# Mutating a minibinder against an archaeal aspartyl protease

The starting design is an 82-residue helical minibinder that rests its second and third helices against an aspartyl protease from a Candidatus Bathyarchaeota archaeon. All structures and binding effects here come from computed models, not measurements.

Target sequence: MGHIWVNVKLLNPKTGGEIETKALIDTGATYTVVPVEIARKLGLENLGFVDVKTASGSERLWESEVRIRMFDRERSSPILVSEKIDVLLIGVVTLEILRLKVDPTTGIVEELPLLLYTVYIRG

Starting binder: SEQERQLRAFLREMRRIFRRYRRELSQKSTNKEYRKVFWYYQVEVVATRRRFVKNLTEEEQRGYNEIFDYFLDEFSEAVDNA

Backbone model:
Amino acid sequence: MGHIWVNVKLLNPKTGGEIETKALIDTGATYTVVPVEIARKLGLENLGFVDVKTASGSERLWESEVRIRMFDRERSSPILVSEKIDVLLIGVVTLEILRLKVDPTTGIVEELPLLLYTVYIRG
Amino acid sequence: SEQERQLRAFLREMRRIFRRYRRELSQKSTNKEYRKVFWYYQVEVVATRRRFVKNLTEEEQRGYNEIFDYFLDEFSEAVDNA
Repeated sequence: MGHIWVNVKLLNPKTGGEIETKALIDTGATYTVVPVEIARKLGLENLGFVDVKTASGSERLWESEVRIRMFDRERSSPILVSEKIDVLLIGVVTLEILRLKVDPTTGIVEELPLLLYTVYIRG
Repeated sequence: SEQERQLRAFLREMRRIFRRYRRELSQKSTNKEYRKVFWYYQVEVVATRRRFVKNLTEEEQRGYNEIFDYFLDEFSEAVDNA
């Protein structure tokens, strides 16, 4: 599988922290995983812990959130913070939140259209 | 039509999720707690949209995307103002 690298901006409005970095798109991962050094530089808050299972055992990651900007789209996203990676991994939840689509065979990242009008709620 | 019925079903589900998480938010008192509620809300609405649009074309997804964006942005604002 080809590796898809994208430029992203991570922002924490509460601290004013901003970091521009390259991230690896991982469509096999549910959650975006942020290296702990980046999370600390941004001042991201630890919201709790989750244990994940890997081939090598168990790893405890912390839950956090960060504003993520890529391809001129910017939203807050849930993330996990890991002490065991040094590269930002973008998972499916973040891609869906930003409404970005990845073609897994070509590695092309496509932007889905944004709509300009208000959604009616009639029930 | 079946298409209209499915879109209304998605709208109802998103409204149900929104109201449930608004209730959870009202039971909290710290910013950390508010952000944790938002963390799980985002995951749930993403999962819900994926279930409804699984086999739909990009064109067929437009109404779902509008509803999704609305509820995501509305809850984000609610958390910011909590």

Binder helix 2 crosses the target's strands. Its R35 and K36 form salt bridges with target E65 and E63 respectively, while W39 and V43 lie against target Y31 and P78. Farther along, binder V46, R49 and R50 meet a target helix around E96. On binder helix 3, F68 touches target I97, and D69 and D73 pair with target R75.

Each variant is made from, and compared with, the working design, meaning the best one so far.

## F38L

What happens when leucine replaces F38 in binder helix 2?

Predicted affinity holds steady. Phenylalanine only grazes target E65 and S76, and leucine still grazes E65, so the ring appears to contribute little. New contacts elsewhere, with target P113 and E96, bring no net gain, and the mutation is dropped.

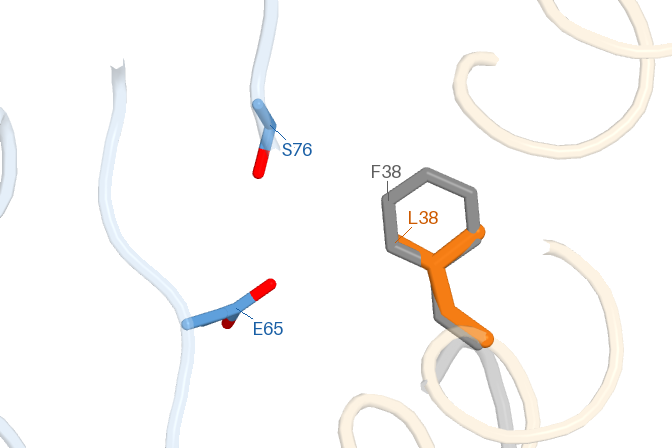
F38L beside target E65 and S76, with the old side chain gray, the new one orange and target residues blue. These views use one predicted model apiece and draw its polar contacts as dashes; some don't hold up in repeat predictions, and the text doesn't count them.

## E58A

How does trimming E58 in binder helix 3 to alanine affect the design?

The modelled interface is about as good as before. A faint touch on target L112 gives way to packing against P113, apparently an even trade. E58 stays.

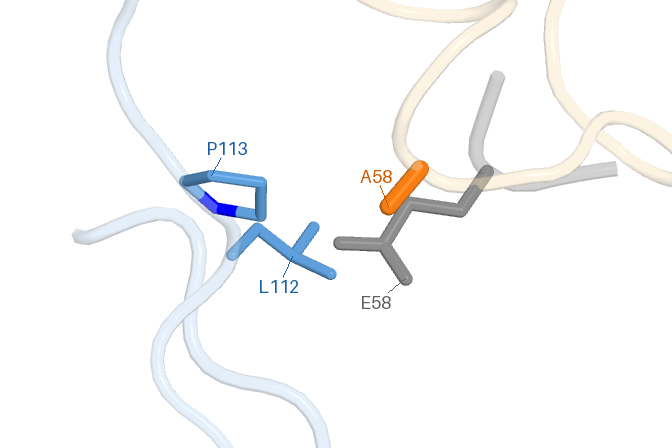
E58A with target L112 and P113.

## L11F

Does it matter if L11 in binder helix 1 becomes phenylalanine?

Binding is predicted to be much the same. Neither side chain keeps contact with the target, so the larger ring probably has nothing to add. The mutation is set aside.

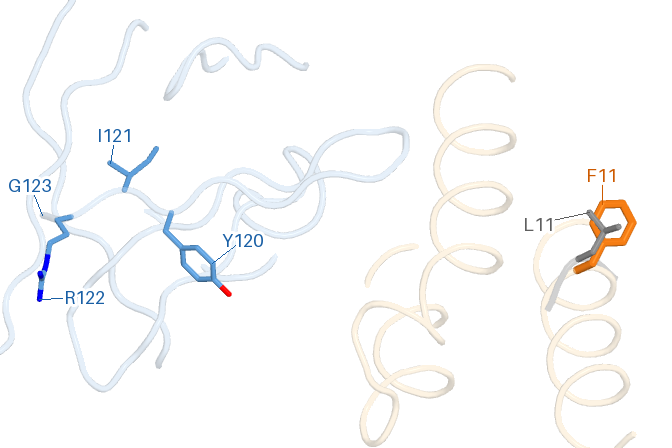
L11F with target Y120, I121, R122 and G123.

## F71Y

What follows from turning F71 in binder helix 3 into tyrosine?

Predicted affinity hardly moves. The ring makes no lasting target contact with or without the hydroxyl, and the working design keeps F71.

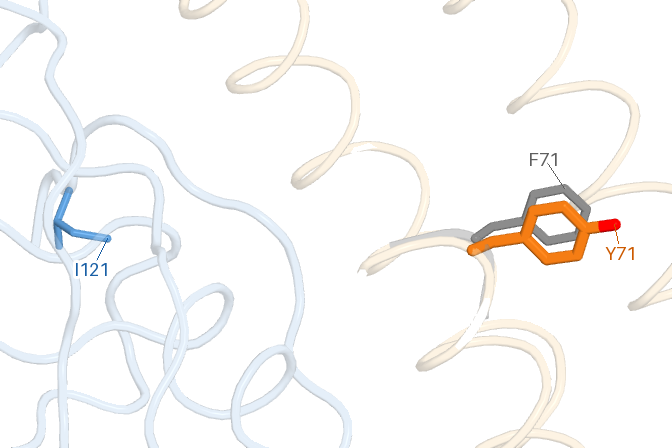
F71Y with target I121.

## V43I

What does lengthening V43 in binder helix 2 to isoleucine do?

The modelled interface neither improves nor deteriorates. Isoleucine still lies against target Y31 and P78 and also reaches V93, while binder R50 loses its packing against target E96. This hydrophobic patch seems to accept either branched residue. V43 remains.

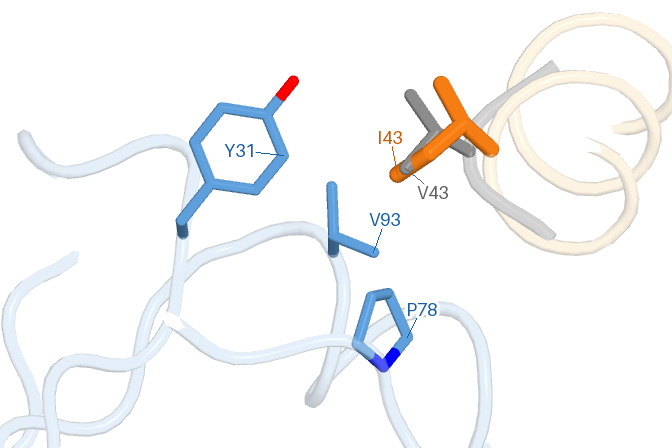
V43I with target Y31, P78 and V93.

## V46R

How does the binder fare with arginine in place of V46 in helix 2?

Predicted affinity falls sharply, and the variant is rejected. Valine nestles against V93, E96 and I97 of the target helix, whereas the arginine variant cannot be placed reliably. Despite the nearby acid, a long, charged side chain probably fits poorly into this partly hydrophobic spot.

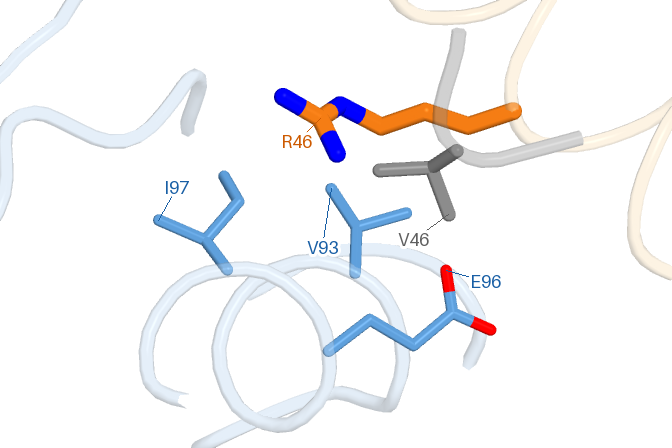
V46R with target V93, E96 and I97.

## E66Y

What if E66 in binder helix 3 becomes tyrosine?

No appreciable change in binding is predicted. Glutamate leans on target L115 and V119, and tyrosine holds neither, suggesting that these contacts are dispensable. The mutation is not kept.

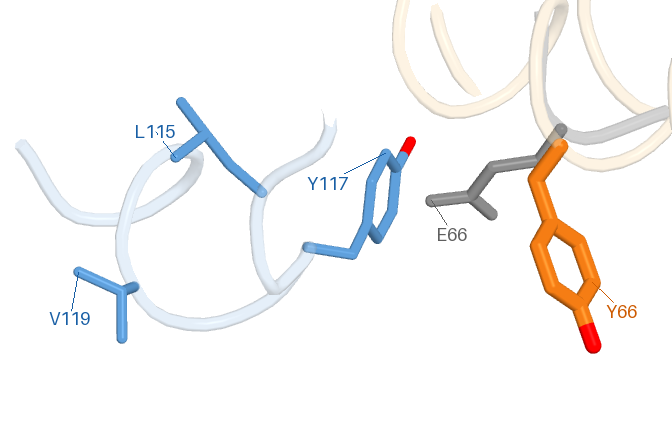
E66Y with target L115, Y117 and V119.

## F38H

What does histidine do in place of F38 in binder helix 2?

It is predicted to strengthen binding, and this variant becomes the working design. Where phenylalanine only brushed target E65, histidine forms a hydrogen bond to it. Since leucine made no difference, a polar partner for this acid is a plausible source of the gain.

Other shifts may also count. Binder F68 gains packing against target E96 and R99, while R49 loses its salt bridge to target E96. Binder R35 and R50 lose packing against target E65 and E96 respectively, but keep their salt bridges.

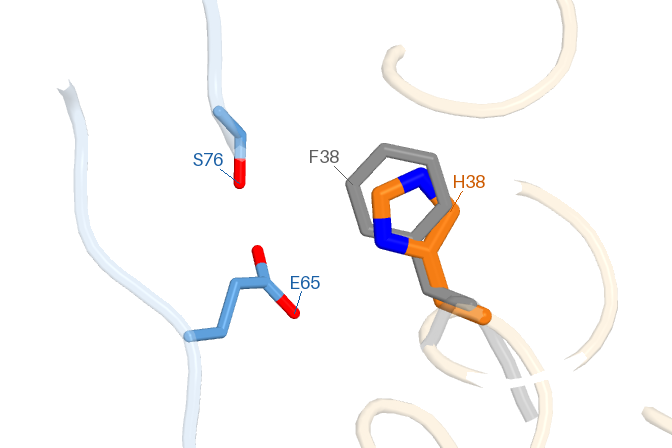
F38H with target E65 and S76.

## Q42Y

How does exchanging Q42 in binder helix 2 for tyrosine play out?

The modelled interface deteriorates badly, so Q42 stays. Glutamine hydrogen-bonds to the backbone of target S76 and lies against P78 and I97. Tyrosine instead meets target I97 and Y120, and the binder shifts. New contacts form, but binder H38 and K36 lose their hydrogen bonds to target E65 and the L47 backbone. The ring seems too bulky to take over glutamine's role.

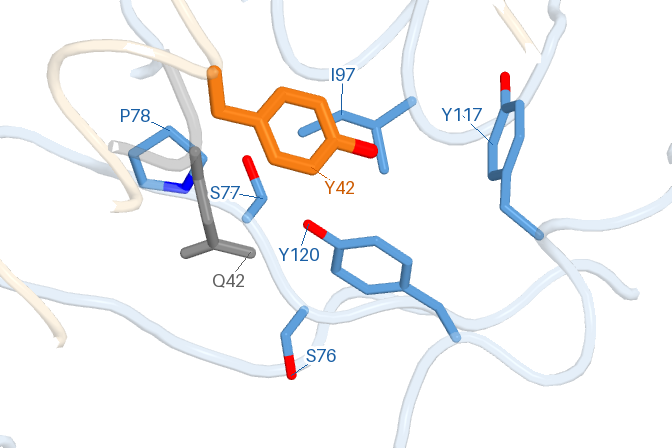
Q42Y with target S76, P78, I97 and Y120 among the residues drawn.

## R49K

What comes of swapping R49 in binder helix 2 for lysine?

Predicted affinity stays level. Arginine now only skims target E96, and lysine restores a salt bridge there. Binder R35 and R50 gain packing, but H38 loses its hydrogen bond, and V46 and F68 lose some packing. These changes may cancel out, and R49 is retained.

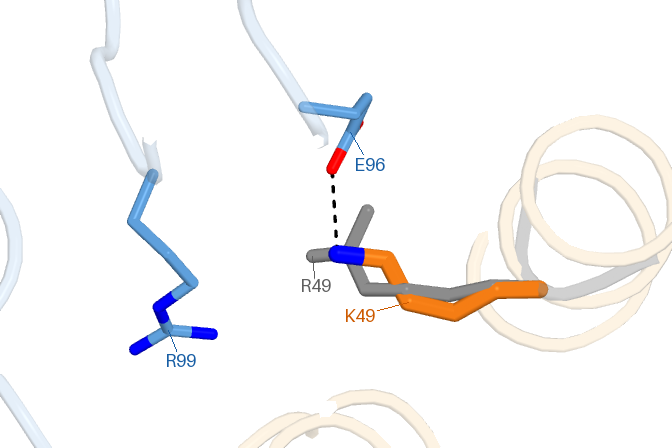
R49K with target E96 and R99, the old binder laid onto the new pose.

## R50Y

What is the effect of tyrosine at R50 in binder helix 2?

Binding is predicted to weaken greatly. Arginine forms a salt bridge with target E96, which neutral tyrosine cannot reproduce. Lost charge pairing is a likely cause, though the variant has no dependable pose to inspect. It is discarded.

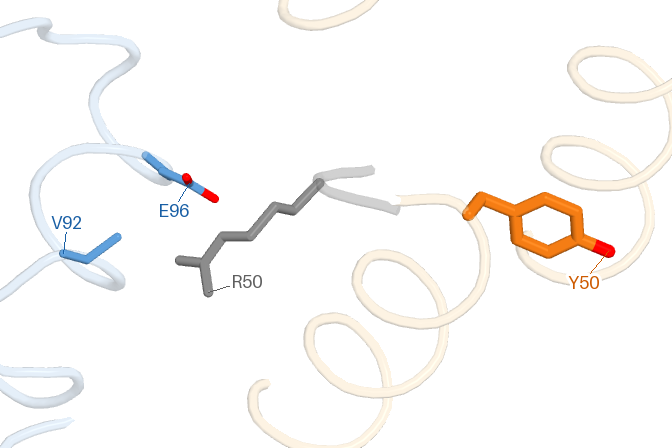
R50Y with target V92 and E96, the variant laid onto the earlier design's pose.

## F68A

What happens when F68 in binder helix 3 becomes alanine?

Predicted affinity falls. The ring spreads over target E96, I97 and R99, while alanine keeps none of these contacts, and binder Y40 also loses packing against target E63. A large side chain seems necessary to span the gap, so F68 stays.

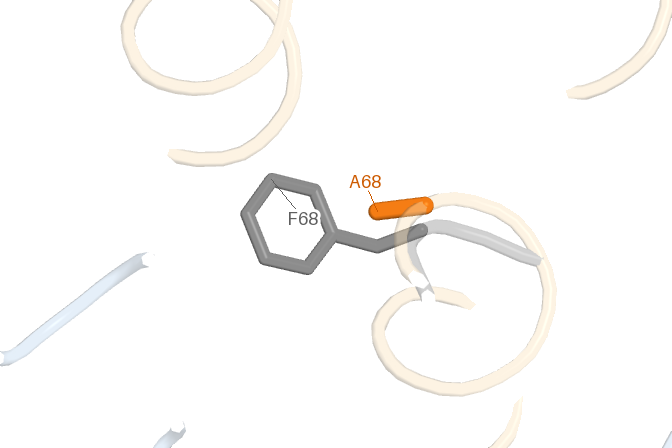
F68A, the old binder laid onto the new pose, with no target residue near enough to draw.

## R50L

How does leucine compare with R50 in binder helix 2?

The modelled interface deteriorates severely, again without a trustworthy pose, and R50 is kept. Both an aromatic and an aliphatic replacement fare poorly, which points to what they share: no positive charge for target E96.

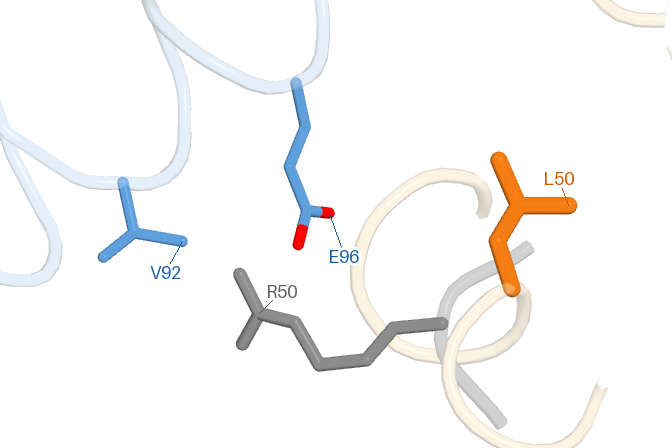
R50L with target V92 and E96, the variant laid onto the earlier design's pose.

## L72V

What does shortening L72 in binder helix 3 to valine do?

The mutation is predicted to weaken binding and is dropped. Leucine touches both target R75 and I97, but valine reaches only R75. The extra length probably matters for covering hydrophobic I97.

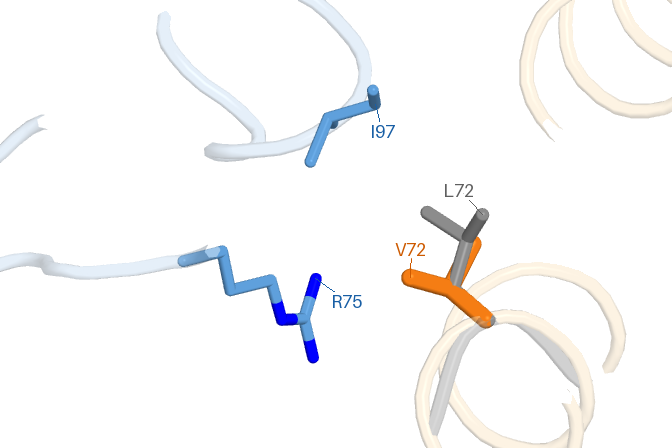
L72V with target R75 and I97, the old binder laid onto the new pose.

## K36F

What if phenylalanine replaces K36 in binder helix 2?

Predicted affinity falls steeply, so K36 remains. Lysine forms a salt bridge with target E63 and a hydrogen bond to the L47 backbone. Phenylalanine merely rests on E63, and binder Y40 loses its hold on that residue too. Leaving an acid beside a nonpolar ring is probably costly, and contacts regained at target E96 do not compensate.

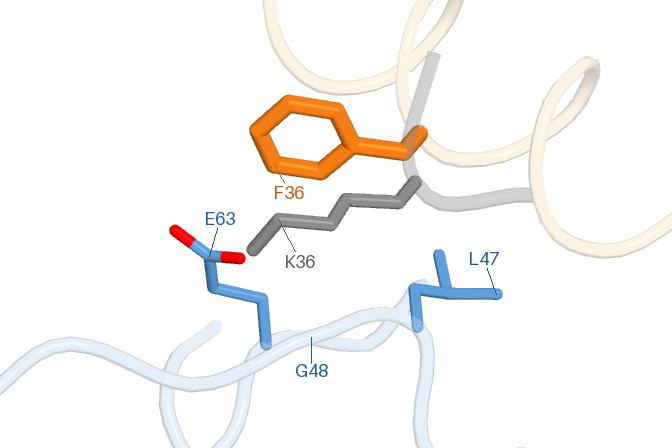
K36F with target L47, G48 and E63.

## R35K

How does lysine serve in place of R35 in binder helix 2?

The modelled interface deteriorates. Lysine touches target K14, L47 and E65 but lacks arginine's salt bridge to E65. The charge is unchanged, so arginine's reach and broad guanidinium group likely make the difference. R35 stays.

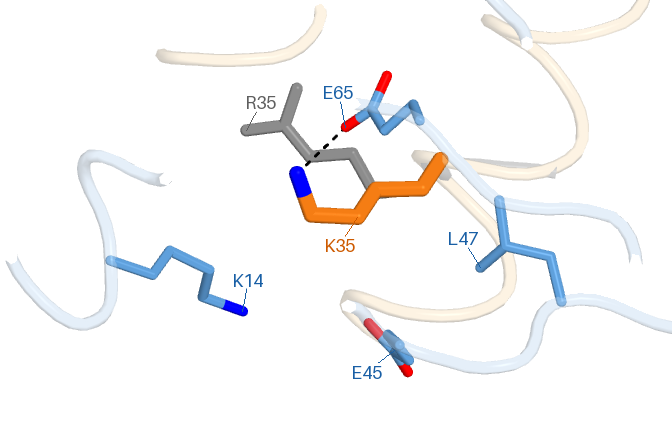
R35K with target K14, E45, L47 and E65, the old binder laid onto the new pose.

## R62A

What results from changing R62 in binder helix 3 to alanine?

Predicted affinity rises, and the mutation joins F38H in the working design. Neither residue keeps contact with the target, and the only addition is binder D69 packing against target R75. The contacts do not clearly explain the gain.

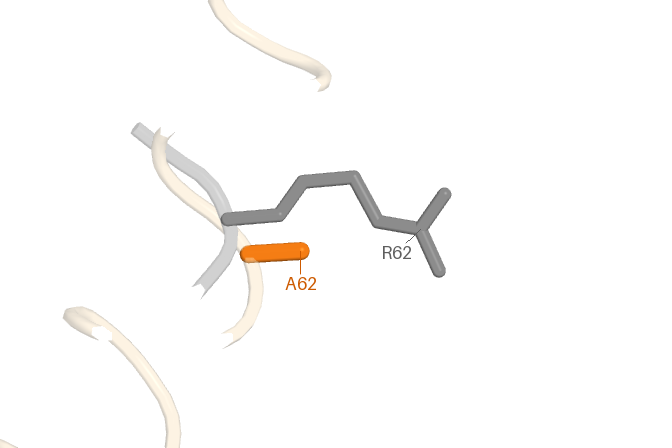
R62A, with no target residue near enough to draw.

## L11D

What does aspartate do at L11 in binder helix 1?

Predicted binding is essentially unchanged, and L11 is retained. Like leucine and phenylalanine, aspartate has no lasting target contact here. This does not show whether the binder's own stability would tolerate the charge.

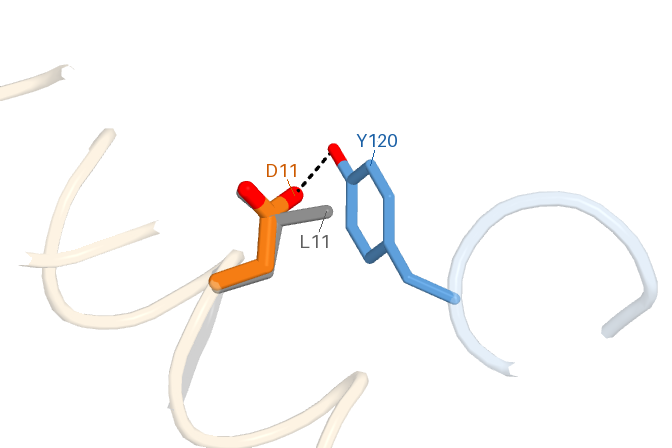
L11D with target Y120, the old binder laid onto the new pose.

## Y40K

What happens when Y40 in binder helix 2 becomes lysine?

The modelled interface comes out about even, so Y40 stays. Tyrosine's hydrogen bond and packing with target E63 disappear, as do binder K36's backbone hydrogen bond and some helix 3 packing. New links from binder N31 to target K14 and from binder R49 to target E96 may offset this. The result also suggests that K36F suffered mainly from losing its salt bridge.

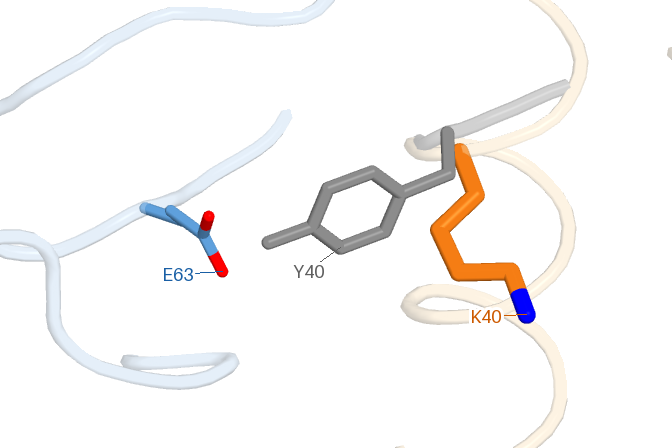
Y40K with target E63.

## The final design

The best design overall is F38H+R62A, whose predicted binding is far stronger than that of the start, with a confidently modelled interface.

Final binder: SEQERQLRAFLREMRRIFRRYRRELSQKSTNKEYRKVHWYYQVEVVATRRRFVKNLTEEEQAGYNEIFDYFLDEFSEAVDNA

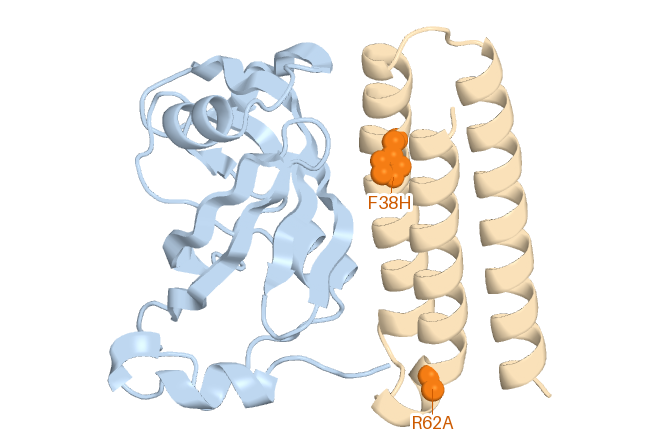
The whole final complex, with the target pale blue, the binder pale orange and the F38H+R62A side chains as orange spheres.

## What this target wants from a binder

Along binder helix 2, the predictions favor positive or polar partners for the target's acids: arginine at 35 and histidine at 38 for E65, lysine at 36 for E63, and arginine at 50 for E96. Between them, they favor glutamine at 42 for the target's S76 backbone, valine or isoleucine at 43, and compact, hydrophobic valine at 46. Binder W39 makes broad contact with the target's strands, though no variant tests it.

On helix 3, they favor hydrophobic residues long enough to reach target I97, as F68 and L72 are. Binder D69 and D73, also untested, supply acids for target R75, with D69 pairing with R99 as well. Alanine is preferred to arginine at 62, for unclear reasons.

Binder positions 11, 40, 49, 58, 66 and 71 tolerate the substitutions tried. The predictions argue against uncharged, hydrophobic replacements at 36 or 50, a bulky ring at 42, a long charged residue at 46, smaller side chains at 68 or 72, and treating lysine as equivalent to arginine at 35.